Client: The target is the ribonuclease P protein component from a Flavobacteriales bacterium.

Target sequence: MYKFPKKHRLCSQSDIERLFDENNYFIYENIKVYWNLVFSEENSIKVLFAVPKKIIPKAVHRNKIKRLTRESFRKNKKILKNKNKLHLGVIYLSPEIPNFNSLEEKIKVILQRINNRL

Starting nanobody, numbered sequentially along the chain: QVQLQESGGGLVQAGGSLTLSCAVSGLIEYISKMGWFRQAPGKEREFVAAINWSGGSTYYTDSVKGRFTISRDNAKNTVFLQMNSLKPEDTAVYYCAADVFHTSVKFTRVKYADYWGQGTQVTVSS

Predicted structure:
Amino acid sequence: MYKFPKKHRLCSQSDIERLFDENNYFIYENIKVYWNLVFSEENSIKVLFAVPKKIIPKAVHRNKIKRLTRESFRKNKKILKNKNKLHLGVIYLSPEIPNFNSLEEKIKVILQRINNRL
Amino acid sequence: QVQLQESGGGLVQAGGSLTLSCAVSGLIEYISKMGWFRQAPGKEREFVAAINWSGGSTYYTDSVKGRFTISRDNAKNTVFLQMNSLKPEDTAVYYCAADVFHTSVKFTRVKYADYWGQGTQVTVSS
């Protein structure tokens, strides 16, 4: 069974707190993206995906959206050409349950925008 | 999605004044910063002025400081560029632009623009 790679999961509590405390973000089509670029000789990408219960009440739907978003990111992460540590928080804020193609197009745009700022 | 529409361009004598307007519509709450850029014939588009959407802090390229003023009308979602003491070298197409990245980085580079207007011509004759 395929899973989103563990090396790309943002899990450190201190890194997650820093990501939100720095409060660097943009919003594209009801997806809020926090990002933090940390100077380092290590080139890495770590991502947190969230679907708020307030927006999507049913867990089965939240899990589907998380799965689709992770897959969209996995397929398209090569768009990012970061030279340093890149931490991302991707927050799904739409009440709609997306199909994969529409979500992937949004994720591509999001990644292109981030890359333009690296 | 954000839409930007410039107006107010035209022909003016050196030493004269013009006010450019940029009407902002759509998902305005996504905007972090607004700016004016310009492109002279045969040259690359360059930064002129920017304003933070929240707090109203402003920034200018050195060649326009003291002559140009960027401002915002909170009620009408309109950004202005007041251009005084105009010089022939100010001749360009002026573009309104929006930066939707909420960061401390100043909106002084073309690559930071996520949305553009169509541009308005300013011609300064000697």

Consultant: Every structure and binding effect here is computed, not measured.

Client: In what direction, if any, would phenylalanine in place of the binder's Tyr30 move binding?

Consultant: Downward, by prediction. In CDR1, Tyr30 rests against the target's Ile27 and hydrogen-bonds to its Asn30. Phenylalanine keeps the ring without the hydroxyl, but this design has no reliable pose, so I cannot blame that bond.

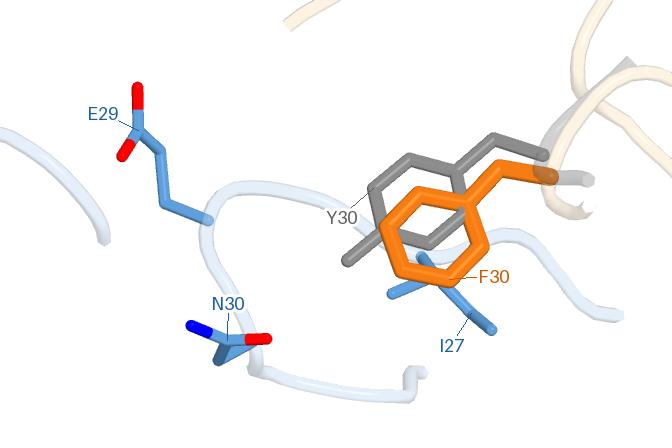
Phenylalanine (new, orange) in place of Tyr30 (old, gray), with target Ile27, Glu29 and Asn30 (blue). The close-ups each come from a single predicted structure, whose polar contacts are dashed; only those that persist from model to model count as bonds in the text.

Client: How would asparagine in place of His102, in CDR3, affect the bound state?

Consultant: It is predicted to be destabilised. His102 lies against target Tyr25, with a backbone-to-backbone hydrogen bond and a further hydrogen bond to it. Asparagine's placement is uncertain, but its small amide may be a poor substitute for the ring.

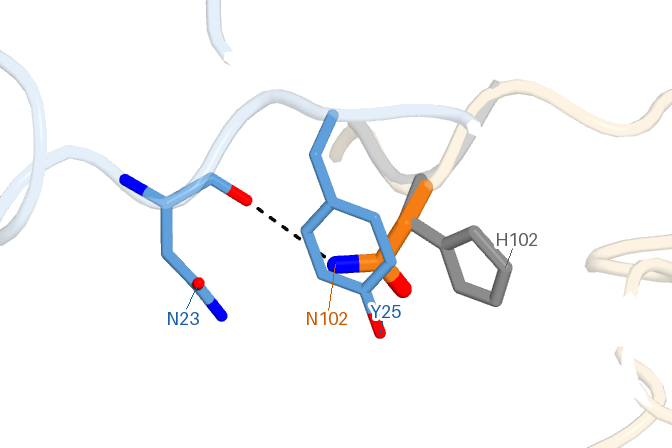
Asparagine in place of His102, with target Asn23 and Tyr25.

Client: Is binding lost with aspartate in place of Thr103, also in CDR3?

Consultant: No, a large gain is predicted, making this the current lead. Aspartate keeps threonine's contacts with target Asn24 and Trp35 and adds a salt bridge to target Arg117, the likely source of the gain. That comes despite the binder's Tyr112 losing a backbone hydrogen bond to Arg117, its Asp114 losing a salt bridge there, and its positive Lys33 now lying near that arginine.

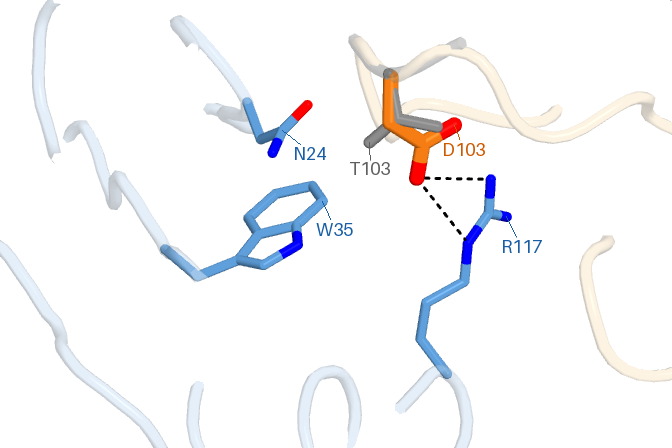
Aspartate in place of Thr103, with target Asn24, Trp35 and Arg117.

Client: Would you expect isoleucine in place of Tyr30 to destabilise the complex?

Consultant: No, it is likely stabilised, and this becomes the current lead. Isoleucine still touches target Ile27, though the bond to target Asn30 goes, as does a backbone hydrogen bond from binder Lys111 to target Asn116. Tyrosine's hydroxyl is therefore dispensable, and a branched aliphatic group may fit Ile27 better than a ring.

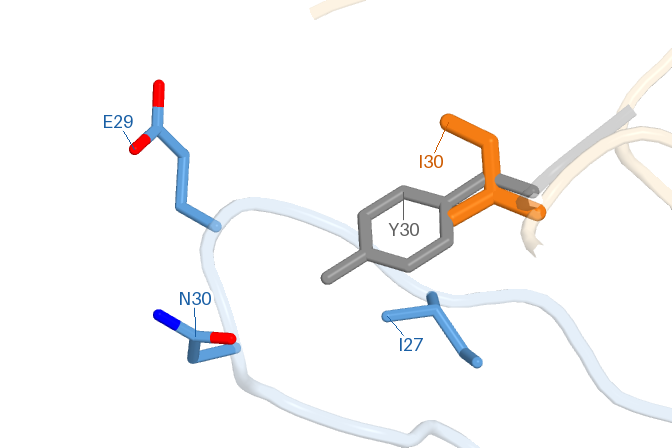
Isoleucine in place of Tyr30, with target Ile27, Glu29 and Asn30.

Client: Which way would lysine in place of Tyr112, in CDR3, move binding?

Consultant: Sharply downward, in the model. Tyr112 leans on Arg117 in a target helix, whereas lysine makes no lasting target contact and the pose shifts. An aromatic face suits arginine's flat, positive head, while another positive charge is probably repelled.

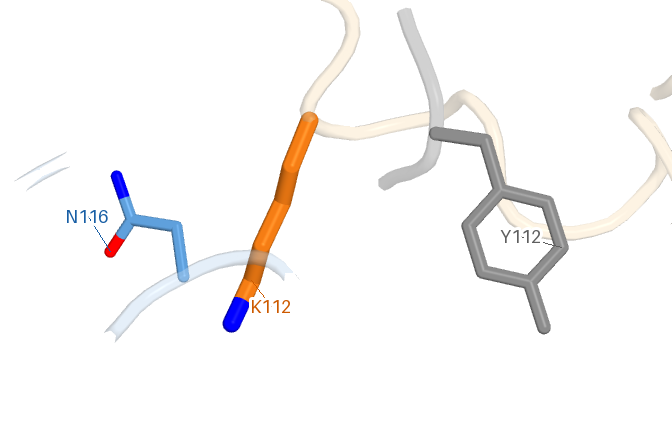
Lysine in place of Tyr112, with target Asn116 and the old binder laid onto the new pose.

Client: How would you characterise the impact of arginine in place of Tyr112?

Consultant: The modelled bound state is strongly destabilised, with no trustworthy pose. As with lysine, I suspect that trading a ring for a positive charge beside target Arg117 is costly.

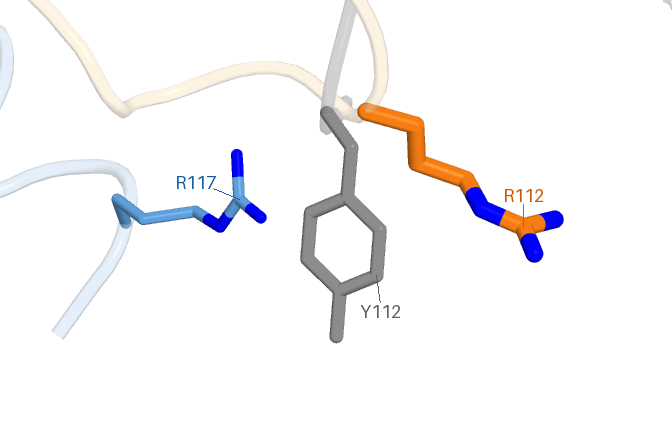
Arginine in place of Tyr112, laid onto the earlier design's pose, with target Arg117.

Client: Is binding lost with serine in place of Asp103, proline in place of Lys106, histidine in place of Lys111 and asparagine in place of Asp114?

Consultant: No, it is predicted to improve, and these CDR3 mutations all enter the current lead. Ser103 keeps the contact with target Trp35 but gives up Asn24 and the Arg117 salt bridge. Asn114 only grazes target Arg113, where aspartate formed a salt bridge. Position 106 has no steady target contact before or after, and 111 just brushes target Asn116 either way. Removing lysines near an arginine-bearing surface may help, but the contacts do not explain the gain, and no single mutation can take the credit.

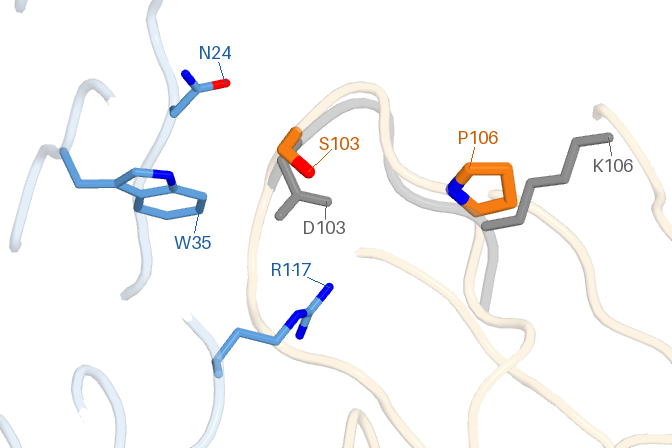
Serine in place of Asp103 and proline in place of Lys106, with target Asn24, Trp35 and Arg117.

Client: Would you expect phenylalanine in place of both Ile30 and His102, threonine in place of Ser103 and aspartate in place of Tyr112 to destabilise the complex?

Consultant: Yes, severely, by prediction. The original residues touch target Ile27, Tyr25, Trp35 and Arg117 respectively, so much of the interface changes at once. No dependable pose emerges, and the blame cannot be divided.

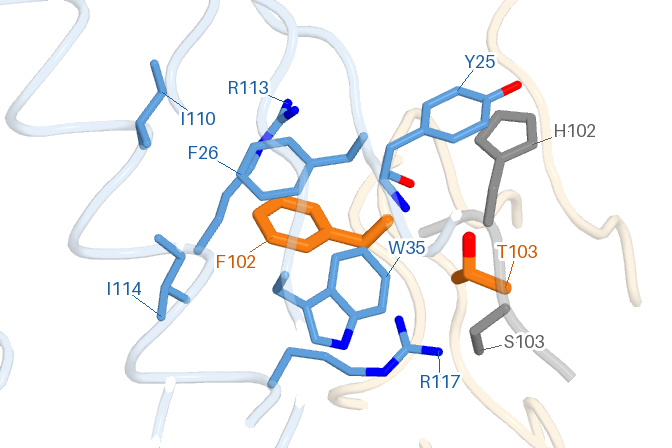
Phenylalanine in place of His102 and threonine in place of Ser103, laid onto the earlier design's pose, with target Tyr25, Phe26, Trp35, Ile110, Arg113, Ile114 and Arg117.

Client: Where would serine in place of Tyr112 take binding?

Consultant: Downward, the prediction says. Serine still touches target Arg117 and even hydrogen-bonds to it, while binder Arg109 replaces Lys33 as the like charge near that arginine. The new bond apparently cannot make up for the broad tyrosine ring.

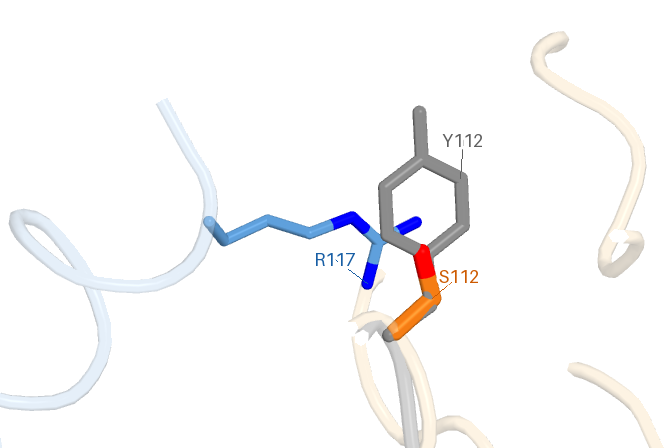
Serine in place of Tyr112, with target Arg117.

Client: What does phenylalanine in place of Asp99, in CDR3, do to the bound state?

Consultant: It is predicted to be greatly destabilised. Asp99 forms the current lead's salt bridge with target Arg117. The mutant's pose is unresolved, but a bulky, neutral ring cannot supply that charge pairing, which probably matters.

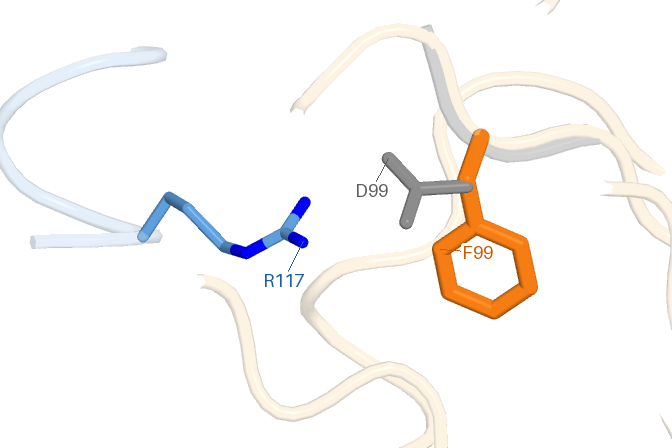
Phenylalanine in place of Asp99, laid onto the earlier design's pose, with target Arg117.

Client: Is binding lost with leucine in place of Phe101?

Consultant: Yes, predicted binding declines steeply. This CDR3 ring nestles among the target's strand residues Phe26 and Trp35 and helix residues Arg113 and Arg117. Leucine yields no convincing pose; though hydrophobic, it presumably lacks the flat surface these aromatics and arginines favor.

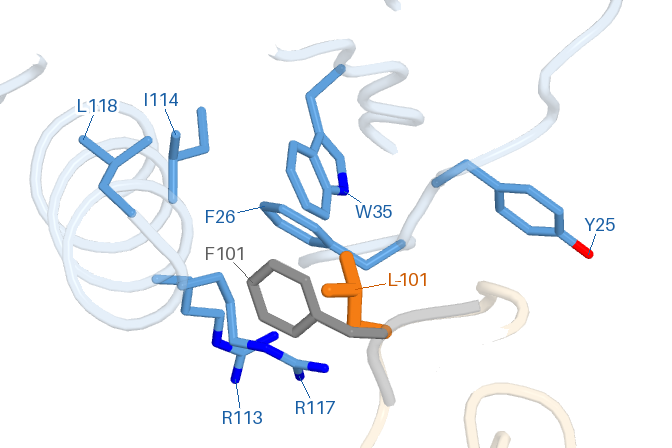
Leucine in place of Phe101, with target Tyr25, Phe26, Trp35, Arg113, Ile114, Arg117 and Leu118.

Client: Would glutamate in place of Asp99, glycine in place of Phe101, arginine in place of His102 and leucine in place of Tyr112 destabilise the complex?

Consultant: Yes, it is likely much less stable, and the model cannot settle on a pose. Glutamate keeps the charge that pairs with target Arg117, but the rings against target Tyr25, Phe26, Trp35 and both arginines are gone. Their loss is a plausible cause, and glutamate alone cannot be judged.

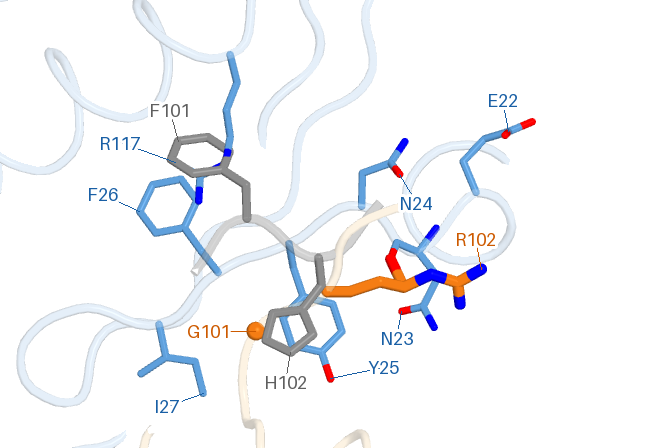
Arginine in place of His102 and glycine in place of Phe101, with target Glu22, Asn23, Asn24, Tyr25, Phe26, Ile27 and Arg117.

Client: In what direction would aspartate in place of Asn114 move binding?

Consultant: Downward, as computed. This reversal does not recover the salt bridge to target Arg113. Aspartate merely skims Arg117, although binder Tyr112 regains its backbone hydrogen bond to that residue. Asparagine is preferred in this setting, perhaps because a charge without a firm partner is costly to shield from water.

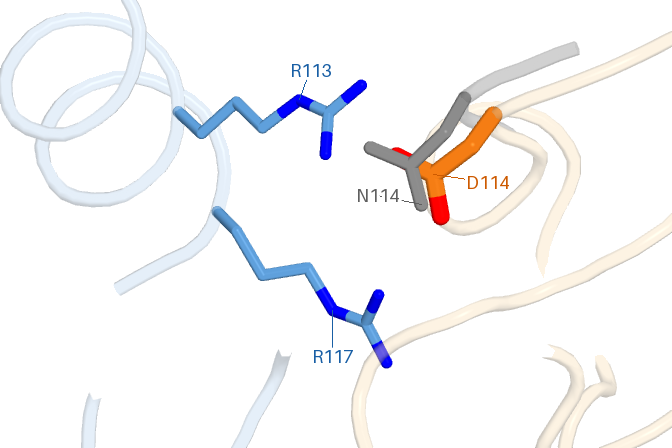
Aspartate in place of Asn114, with target Arg113 and Arg117.

Client: How does the bound state fare with lysine in place of His102?

Consultant: It is heavily destabilised in the prediction, and its geometry is uncertain. A flexible, charged chain probably cannot reproduce histidine's combination of ring contact and hydrogen bonding at target Tyr25.

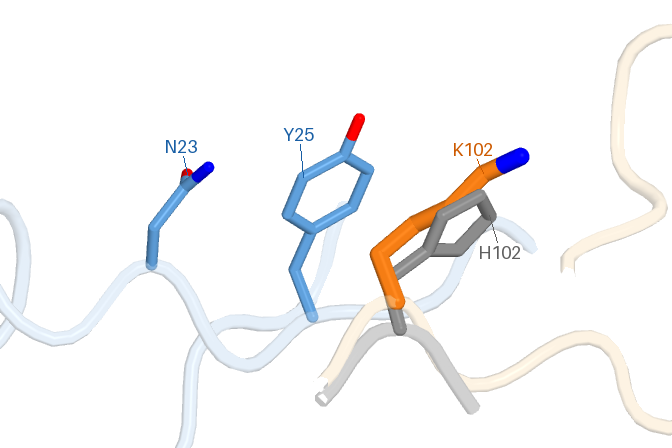
Lysine in place of His102, with target Asn23 and Tyr25.

Client: Is binding lost with tyrosine in place of Phe101?

Consultant: Yes, a large decline is predicted, with no credible pose. Only a hydroxyl is added, so the space among target Phe26, Trp35, Arg113 and Arg117 may have no room or partner for it. Taken with leucine, this suggests a close fit for phenylalanine.

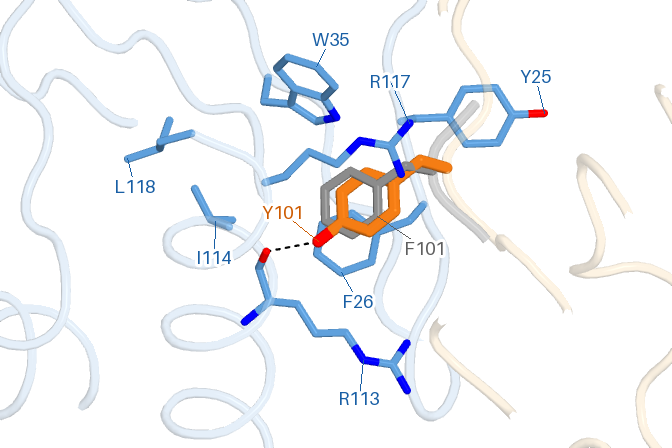
Tyrosine in place of Phe101, with target Tyr25, Phe26, Trp35, Arg113, Ile114, Arg117 and Leu118.

Client: Would you expect leucine in place of His111 to destabilise the complex?

Consultant: Yes, markedly, according to the model. Histidine makes only glancing contact with target Asn116, and leucine holds no target contact. So small a change does not explain the drop; an effect on the shape of CDR3 is possible.

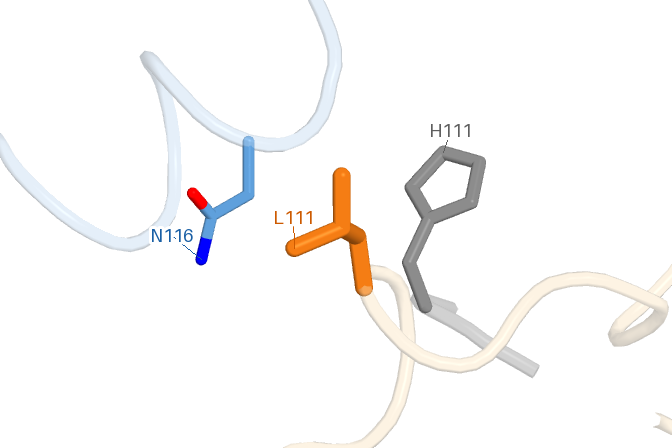
Leucine in place of His111, with target Asn116.

Client: Which way would lysine in place of Asn114 move binding?

Consultant: Far downward, by prediction. Asparagine sits at the edge of target Arg113. The lysine design cannot be placed reliably, but repulsion from that arginine is a reasonable inference.

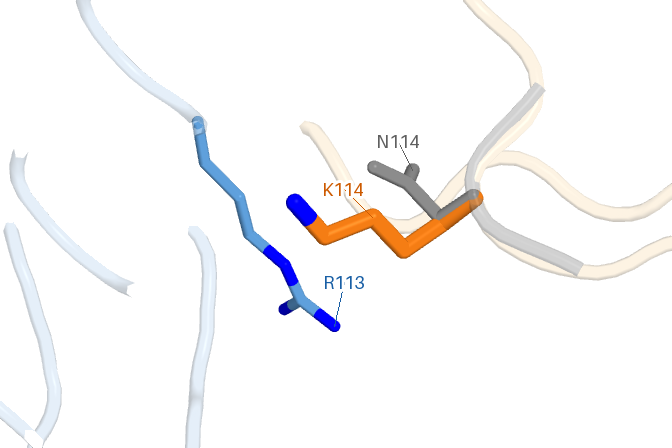
Lysine in place of Asn114, laid onto the earlier design's pose, with target Arg113.

Client: How would you characterise the impact of leucine in place of Val100, in CDR3?

Consultant: The modelled bound state is destabilised. Valine lightly touches target Tyr25, Phe26 and Arg113. Leucine adds a faint contact with Ile27, but binder Tyr115 loses its hydrogen bond to Arg113, suggesting that the extra bulk disturbs its neighbours.

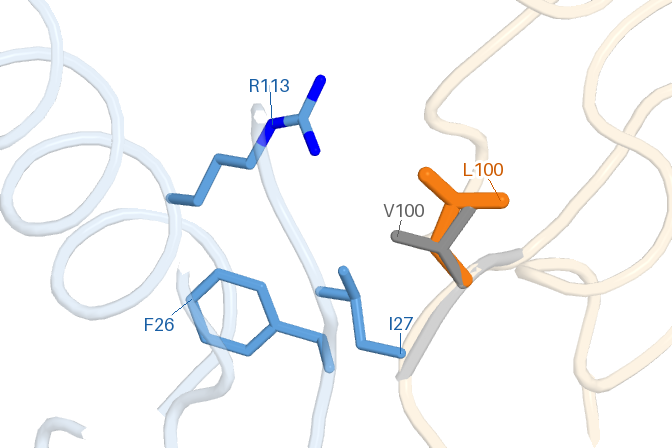
Leucine in place of Val100, with target Phe26, Ile27 and Arg113.

Client: Which design is best overall?

Consultant: The current lead, with Ile30, Ser103, Pro106, His111 and Asn114. Its interface is modelled with confidence, and it is predicted to bind far better than the starting nanobody.

Final sequence: QVQLQESGGGLVQAGGSLTLSCAVSGLIEIISKMGWFRQAPGKEREFVAAINWSGGSTYYTDSVKGRFTISRDNAKNTVFLQMNSLKPEDTAVYYCAADVFHSSVPFTRVHYANYWGQGTQVTVSS

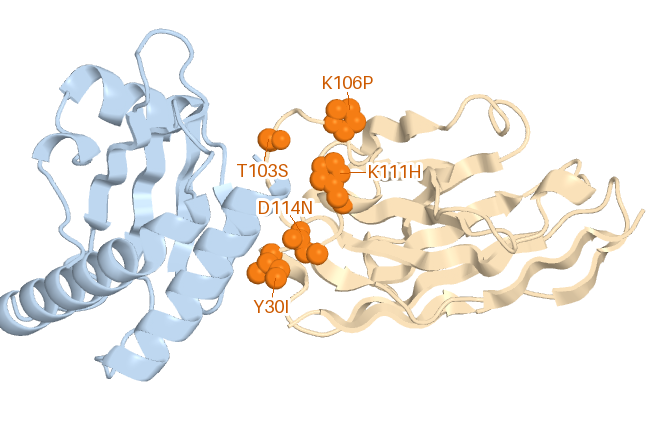
The final complex, with the target pale blue, the binder pale orange and side chains that differ from the start as orange spheres.

Client: What does this target want from a binder?

Consultant: The predictions favor a CDR3 that spans the target's strands and helix. Binder Phe101 supplies a plain aromatic ring among target Phe26, Trp35, Arg113 and Arg117, and His102 a hydrogen-bonding ring against Tyr25. Target Arg117 is best met by the negative charge of Asp99 and the aromatic face of Tyr112, while binder Tyr115 hydrogen-bonds to Arg113.

Around that core, they favor branched, aliphatic Ile30 against target Ile27, compact Val100, neutral Asn114 and histidine over leucine at 111. Position 103 stays small beside target Trp35: aspartate improves on threonine, and serine serves in the best combination.

They argue against positive charges at binder positions 102, 112 and 114, even conservative swaps at 101, and extra bulk at 100. An added hydrogen bond or acidic group near the arginines does not by itself ensure better predicted binding.